Engineer: The target is a Virilizer N-terminal domain-containing protein from Pentapetalae: MGRPEPCVLFAQTFAHPNLDEYVDEVVFAEPVVVTACEFLELSASSTCQSASLVGATSPPSFALEVFVQCNGETRFRRLCQPFLYSHSSSNVLEVEAVVTNHLVVRGSYRSLSLVIYGNTAEDLGQYNIEFDDSS

The starting design is an 85-residue minibinder: QSEEEDEMNLEYDLIKKFGSNRALDRAIRRILRESRSFEEAFRRFFREAERRLGGNPQYDFSSPEFRELLRRVFRRLVRRVRRQQ

Where do they meet?

Analyst: Every structure and binding verdict here is computed rather than measured. The binder's first helix covers a hydrophobic patch formed by target Val23, Phe67, Phe76 and Val104, bordered by Glu25, His102 and several arginines. Its fourth helix offers arginines to target Asp20 and Glu21. Each trial alters the template, meaning the best binder so far.

Engineer: Is binding lost with asparagine 21 to alanine?

Analyst: Yes, predicted binding declines sharply. In this template, binder Asn21 rests against target His16 and hydrogen-bonds to the backbone of target Val23. Alanine's side chain cannot make that bond, and no reliable pose emerges.

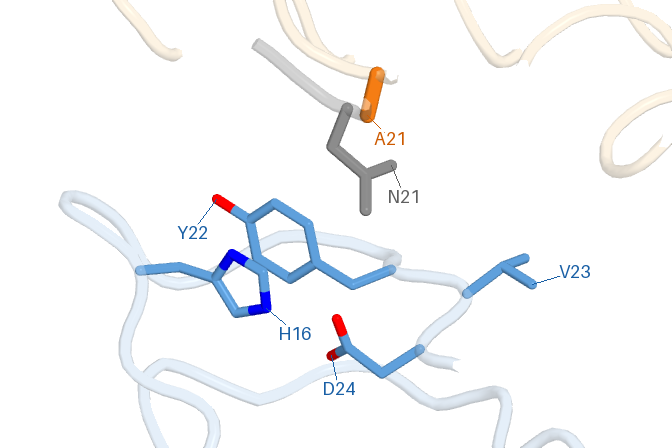
Asparagine 21 to alanine near target His16 and Val23, with the old side chain gray, the new one orange and target residues blue. The close-ups each come from a single predicted structure, whose polar contacts are dashed; a bond that most other predictions lack is treated as absent in the text.

Engineer: What verdict would you give glutamate 7 to glycine, methionine 8 to alanine and asparagine 9 to arginine together?

Analyst: Unfavourable; predicted binding falls steeply. Binder Glu7 only grazes the target, but Met8 covers the hydrophobic patch and Asn9 bonds to the backbone of target Phe76. The variant's placement is uncertain, and no single change can be blamed.

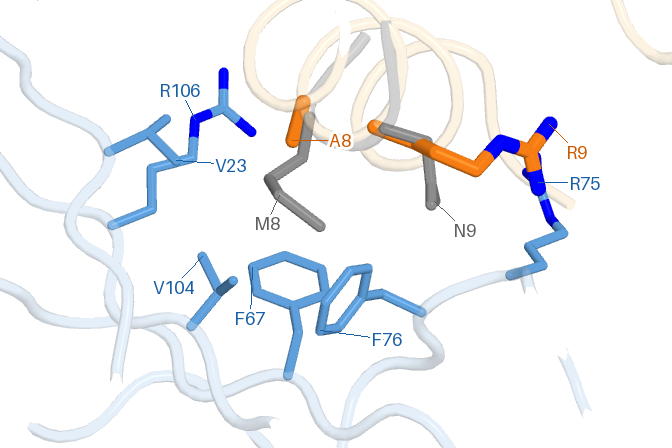
Methionine 8 to alanine and asparagine 9 to arginine, overlaid on the template's pose near target Phe67 and Phe76.

Engineer: Sort glutamate 5 to arginine: stronger binder, weaker binder or no change.

Analyst: A much weaker binder, as modelled. Binder Glu5 lies against target Phe67, Arg77 and Arg78 and bonds to the Arg78 backbone. Arginine merely brushes target Phe76, plausibly repelled by this positive loop.

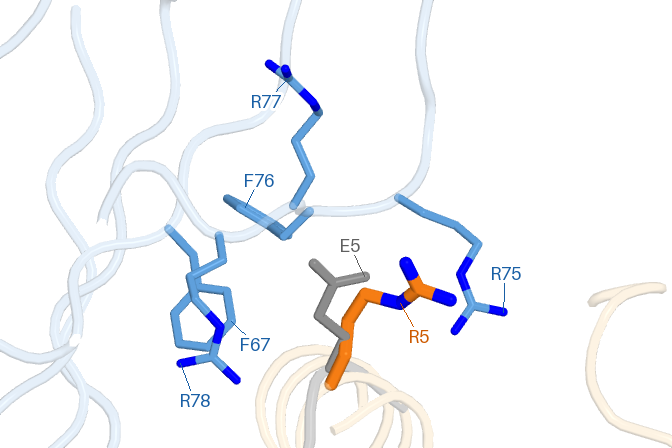
Glutamate 5 to arginine beside target Phe67, Arg77 and Arg78.

Engineer: Does the glutamate 11 to tyrosine variant hold on more tightly?

Analyst: Seemingly not; its predicted grip loosens. Tyrosine keeps the contact with target Val23 and adds a hydrogen bond to the backbone of target Glu21, so the contacts don't explain the decline.

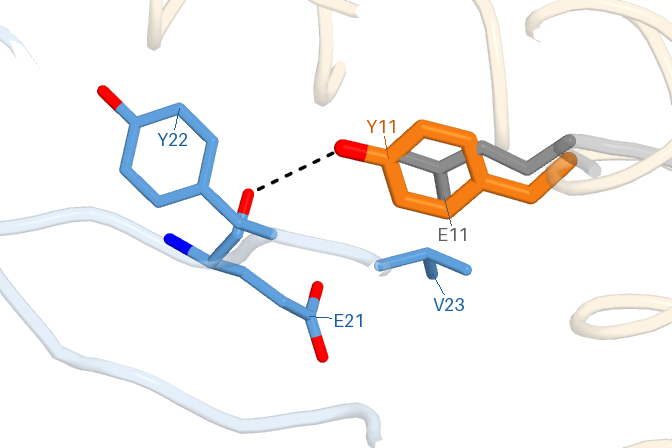
Glutamate 11 to tyrosine beside target Glu21 and Val23.

Engineer: Is binding lost with asparagine 21 to aspartate?

Analyst: Yes, predicted binding drops heavily. Aspartate gives up the contacts with target His16 and Val23, and binder Arg76 loses its salt bridge to target Glu21. A negative charge may sit poorly by this acidic stretch.

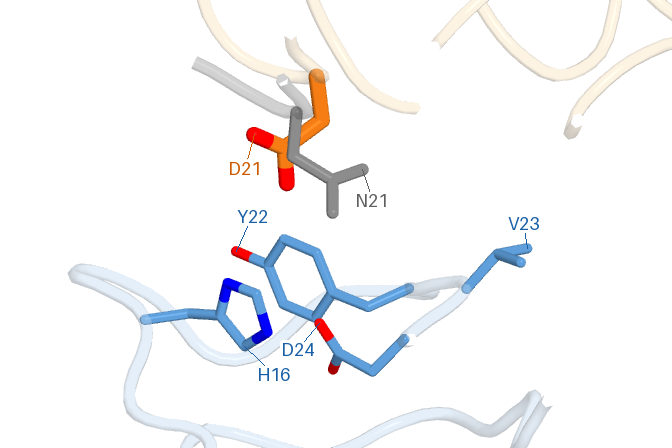
Asparagine 21 to aspartate near target His16, Val23 and Asp24.

Engineer: Your verdict on glutamate 4 to methionine, arginine 80 to valine and arginine 83 to leucine?

Analyst: Unfavourable; expected binding goes far down, with no dependable pose. Binder Glu4 hardly reaches the target, whereas Arg80 bonds to the backbone of target Glu21 and Arg83 pairs with target Asp20. Losing those arginines may matter, but the trial doesn't isolate them.

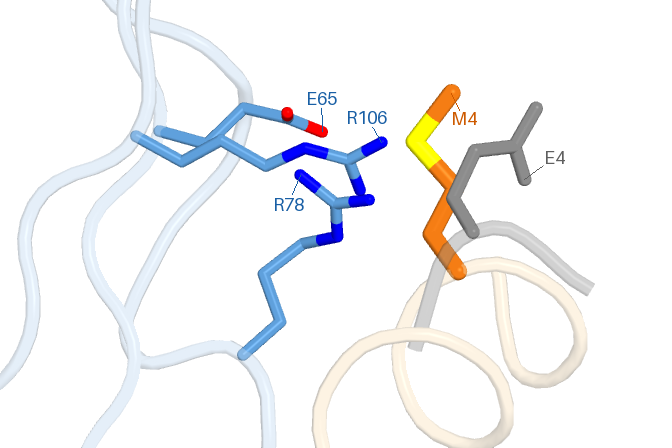
Glutamate 4 to methionine near target Glu65, Arg78 and Arg106.

Engineer: Stronger, weaker or unchanged: glutamine 58 to isoleucine with glutamine 84 to arginine?

Analyst: Far weaker, by prediction. Binder Gln58 skims target Thr74 and Arg75, and binder Gln84 hydrogen-bonds to target Asn18. The variant cannot be placed reliably, and these modest contacts leave so large a drop unexplained.

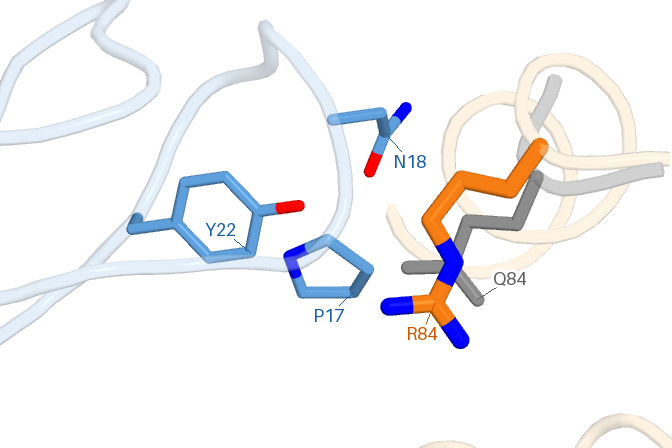
Glutamine 84 to arginine, overlaid on the template's pose near target Asn18 and Tyr22.

Engineer: Does tyrosine 12 to aspartate tighten the hold?

Analyst: Seemingly not; the modelled grip loosens greatly. Binder Tyr12 lies against target Phe76 and Val104 while hydrogen-bonding to target Glu25 and His102. Aspartate removes the ring and would put a like charge near Glu25, which may be why no clear pose forms.

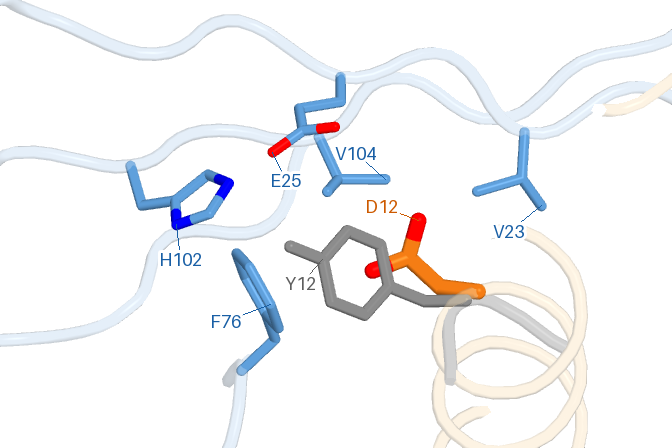
Tyrosine 12 to aspartate, overlaid on the template's pose near target Glu25, Phe76 and His102.

Engineer: Is binding lost with aspartate 6 to asparagine?

Analyst: No, it's predicted to be preserved. The salt bridge to target Arg75 becomes a hydrogen bond, suggesting a neutral polar partner suffices. The starting design remains the template.

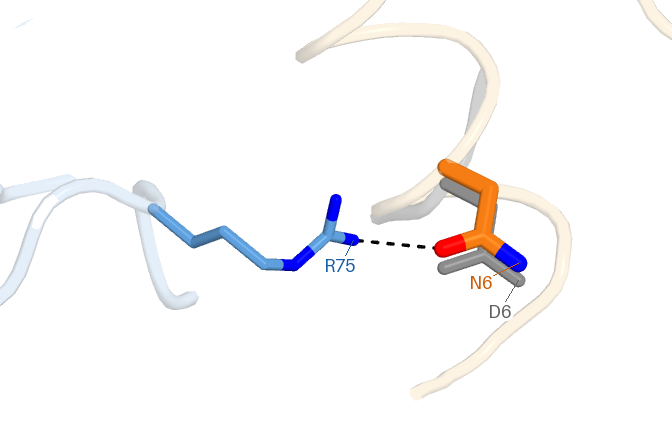
Aspartate 6 to asparagine beside target Arg75.

Engineer: How would you judge glutamate 11 to tryptophan with arginine 76 to glutamate?

Analyst: Unfavourable; computed binding goes down. Tryptophan keeps touching target Val23 and adds Glu21 and Arg106, while binder Met8 loses contact with that arginine. At binder position 76, a salt bridge to target Glu21 becomes a meeting of like charges. Either change could be responsible.

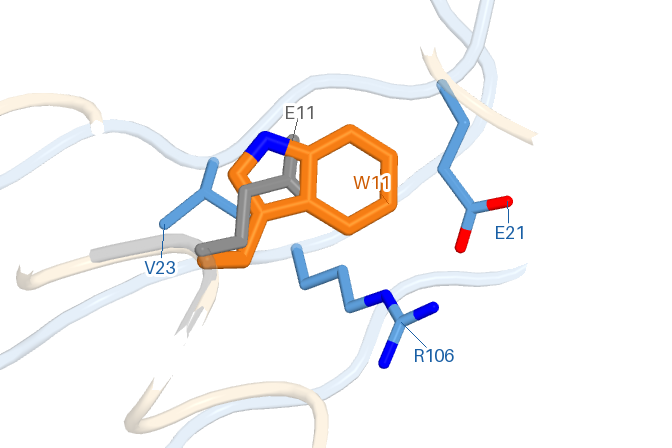
Glutamate 11 to tryptophan near target Glu21, Val23 and Arg106.

Engineer: Sort serine 2 to tyrosine, glutamate 4 to glutamine and arginine 80 to tryptophan, taken together: stronger, weaker or unchanged.

Analyst: Much weaker in the prediction, without a trustworthy pose. Of these binder residues, only Arg80 is well engaged, against target Asp20, Glu21 and Tyr22. That makes it a suspect, though an unproven one.

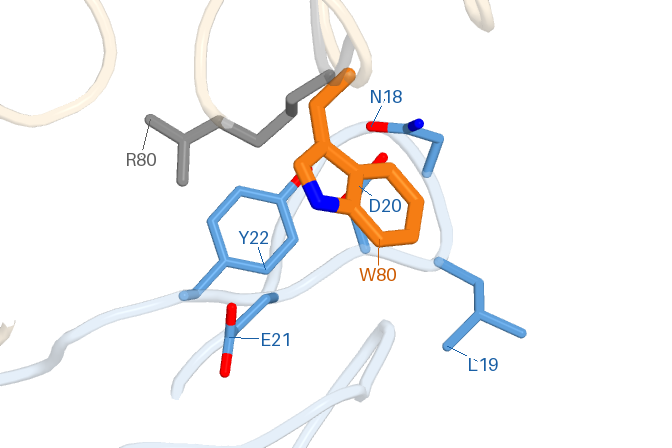
Arginine 80 to tryptophan, overlaid on the template's pose near target Asp20, Glu21 and Tyr22.

Engineer: Does the tyrosine 12 to tryptophan variant grip more tightly?

Analyst: Seemingly not; its predicted hold is far looser. Tryptophan still covers target Phe76 and Val104, but the hydrogen bonds to target Glu25 and His102 vanish. Aromatic bulk alone appears insufficient.

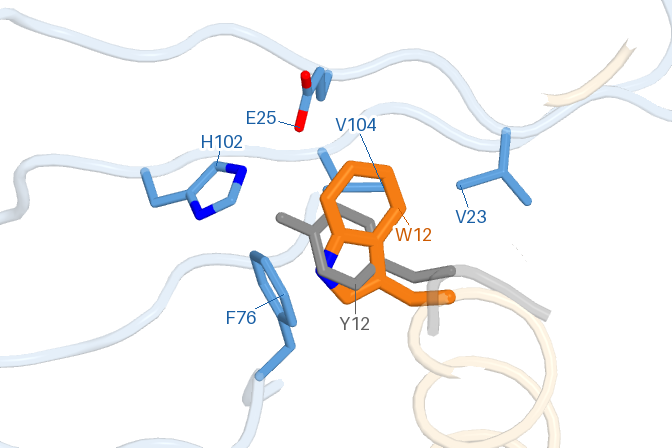
Tyrosine 12 to tryptophan among target Glu25, Phe76, His102 and Val104.

Engineer: Is binding lost with serine 2 to threonine plus asparagine 21 to serine?

Analyst: Yes, modelled binding declines steeply. Binder Ser2 is peripheral, while Asn21 bonds to the target backbone, and neither replacement makes a lasting contact. Binder Glu11, Tyr12 and Arg80 also lose some packing, hinting at a wider shift.

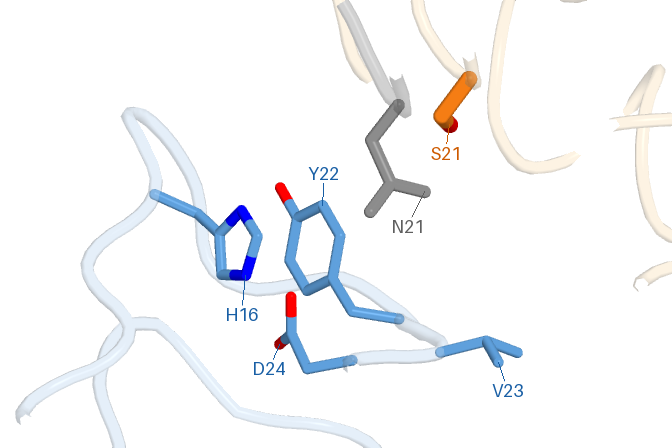
Asparagine 21 to serine near target His16 and Val23.

Engineer: What is the verdict on tyrosine 12 to methionine?

Analyst: Unfavourable; predicted binding plunges, and the pose is unresolved. Methionine is hydrophobic but has no hydroxyl for target Glu25 and His102. Together with aspartate and tryptophan, it suggests this position needs both tyrosine's ring and its hydroxyl.

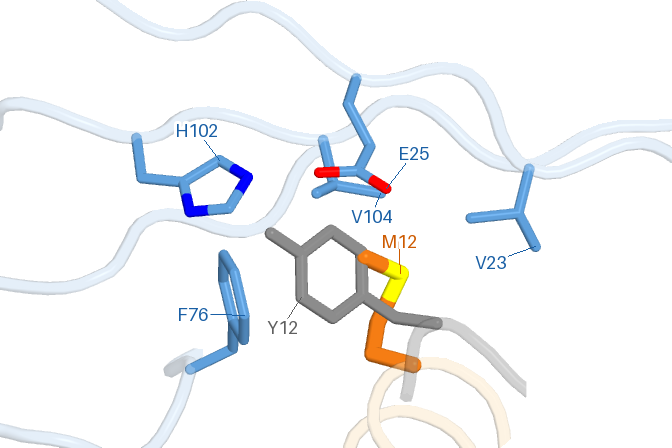
Tyrosine 12 to methionine, overlaid on the template's pose near target Glu25 and His102.

Engineer: Which bin takes lysine 16 to isoleucine: stronger, weaker or no change?

Analyst: Weaker, by a wide predicted margin. Binder Lys16 forms a salt bridge with target Glu25, which the shorter, uncharged isoleucine scarcely reaches. That charge pair seems important.

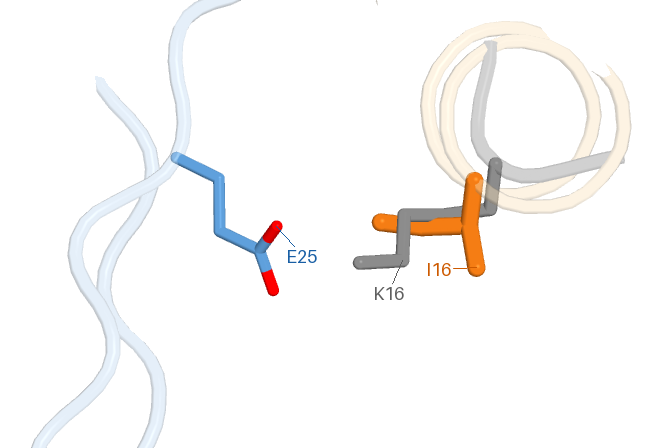
Lysine 16 to isoleucine beside target Glu25.

Engineer: Does glutamate 4 to aspartate with glutamine 58 to histidine give a tighter hold?

Analyst: Seemingly yes; predicted binding improves. Both positions start with only glancing contacts. Now binder Asp4 forms a salt bridge with target Arg78, despite the nearby target Glu65, and binder His58 bonds to target Thr74 and leans on Arg75. Binder Asp13 and Tyr59 also engage that Arg75. The credit can't be divided, and both changes enter the template.

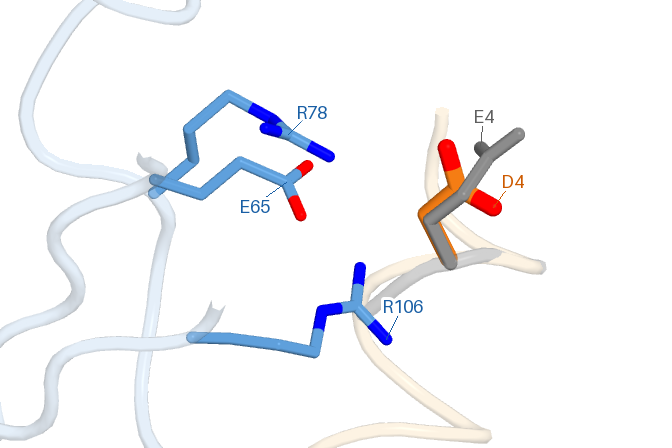
Glutamate 4 to aspartate near target Glu65 and Arg78.

Engineer: Is binding lost with glutamine 1 to valine and asparagine 9 to aspartate?

Analyst: Yes, expected binding falls sharply, leaving no credible pose. Binder Gln1 only brushes target Arg78, whereas binder Asn9 bonds to the backbone of target Phe76. Aspartate lacks asparagine's hydrogen-bond donor, a possible cause that this pair cannot establish.

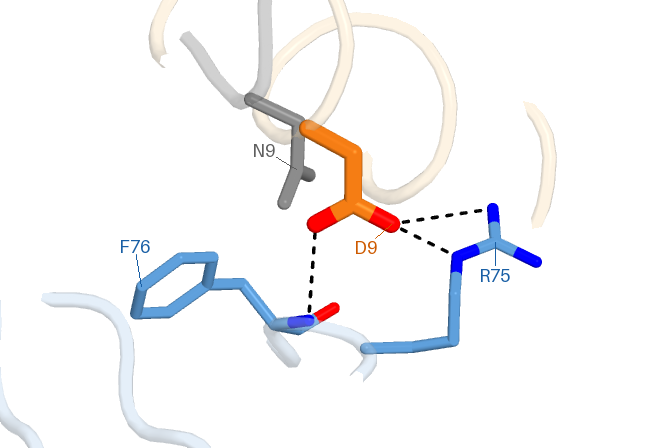
Asparagine 9 to aspartate beside target Arg75 and Phe76.

Engineer: What verdict would you give methionine 8 to phenylalanine?

Analyst: Favourable; predicted binding goes up. The ring keeps methionine's contacts with target Phe67, Phe76, Val104 and Arg106, though not Val23, and probably suits its aromatic neighbours. Elsewhere, binder Glu11 trades target Val23 for a salt bridge with Arg106, and binder Asn21 leaves target His16. Phe8 joins the template.

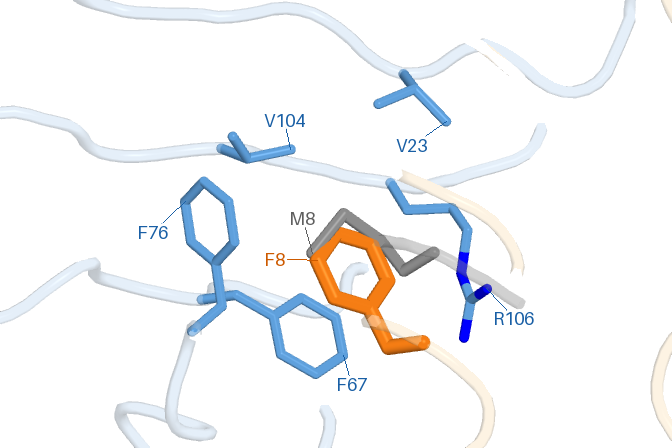
Methionine 8 to phenylalanine among target Phe67, Phe76 and Val104.

Engineer: Sort glutamine 1 to leucine, asparagine 21 to alanine and phenylalanine 66 to threonine as a set: stronger, weaker or unchanged.

Analyst: A stronger binder, as predicted, so all three are kept. Binder Leu1 settles against target Arg75 and Arg77, where glutamine has no lasting contact, and binder Arg83 gains a salt bridge to target Glu21. Binder position 66 stays off the interface, and Ala21 makes no steady contact. That alanine is costly in the starting design, but Asn21 only grazes the target in this template, so there may be little left to lose. No change can be credited alone.

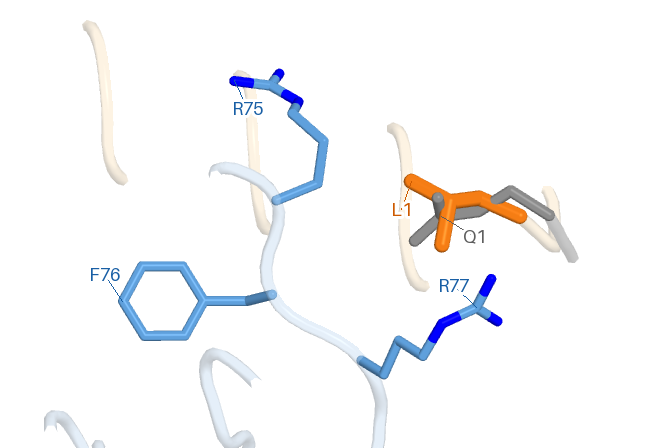
Glutamine 1 to leucine beside target Arg75 and Arg77.

Engineer: Which design is best overall?

Analyst: That one, with a confidently modelled interface and far better predicted binding than the start. It carries Leu1, Asp4, Phe8, Ala21, His58 and Thr66: LSEDEDEFNLEYDLIKKFGSARALDRAIRRILRESRSFEEAFRRFFREAERRLGGNPHYDFSSPETRELLRRVFRRLVRRVRRQQ

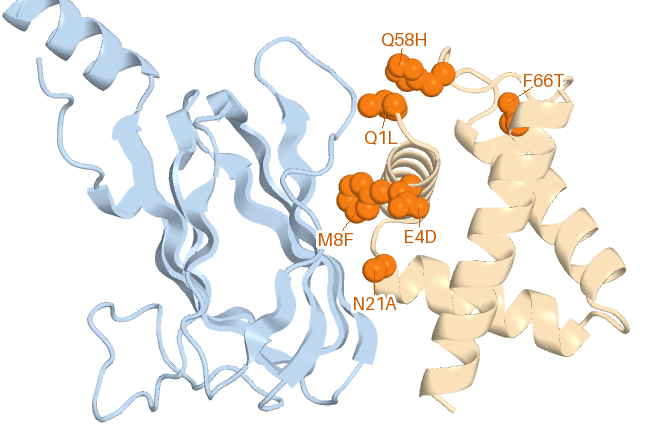
The final complex, with the target pale blue, the binder pale orange and side chains that differ from the start as orange spheres.

Engineer: What does this target want from a binder?

Analyst: The predictions favour a first helix with phenylalanine at 8 on the hydrophobic patch, tyrosine at 12 bonding to target Glu25 and His102, and lysine at 16 pairing with Glu25. Along the target's loop from Arg75 to Arg78, they favour mostly acidic or polar partners, notably binder Glu5 and, on less direct evidence, Asp4, Asn9, Asp13 and His58. Binder arginines 76, 80 and 83 appear to suit target Glu21, though they are only altered alongside other changes.

They argue against replacing binder Tyr12, putting arginine at 5, removing the charge at 16 or placing a large aromatic at 11. Binder Asn21 looks worth keeping while it bonds to the target backbone, so check a residue's contacts in the current template before giving it up.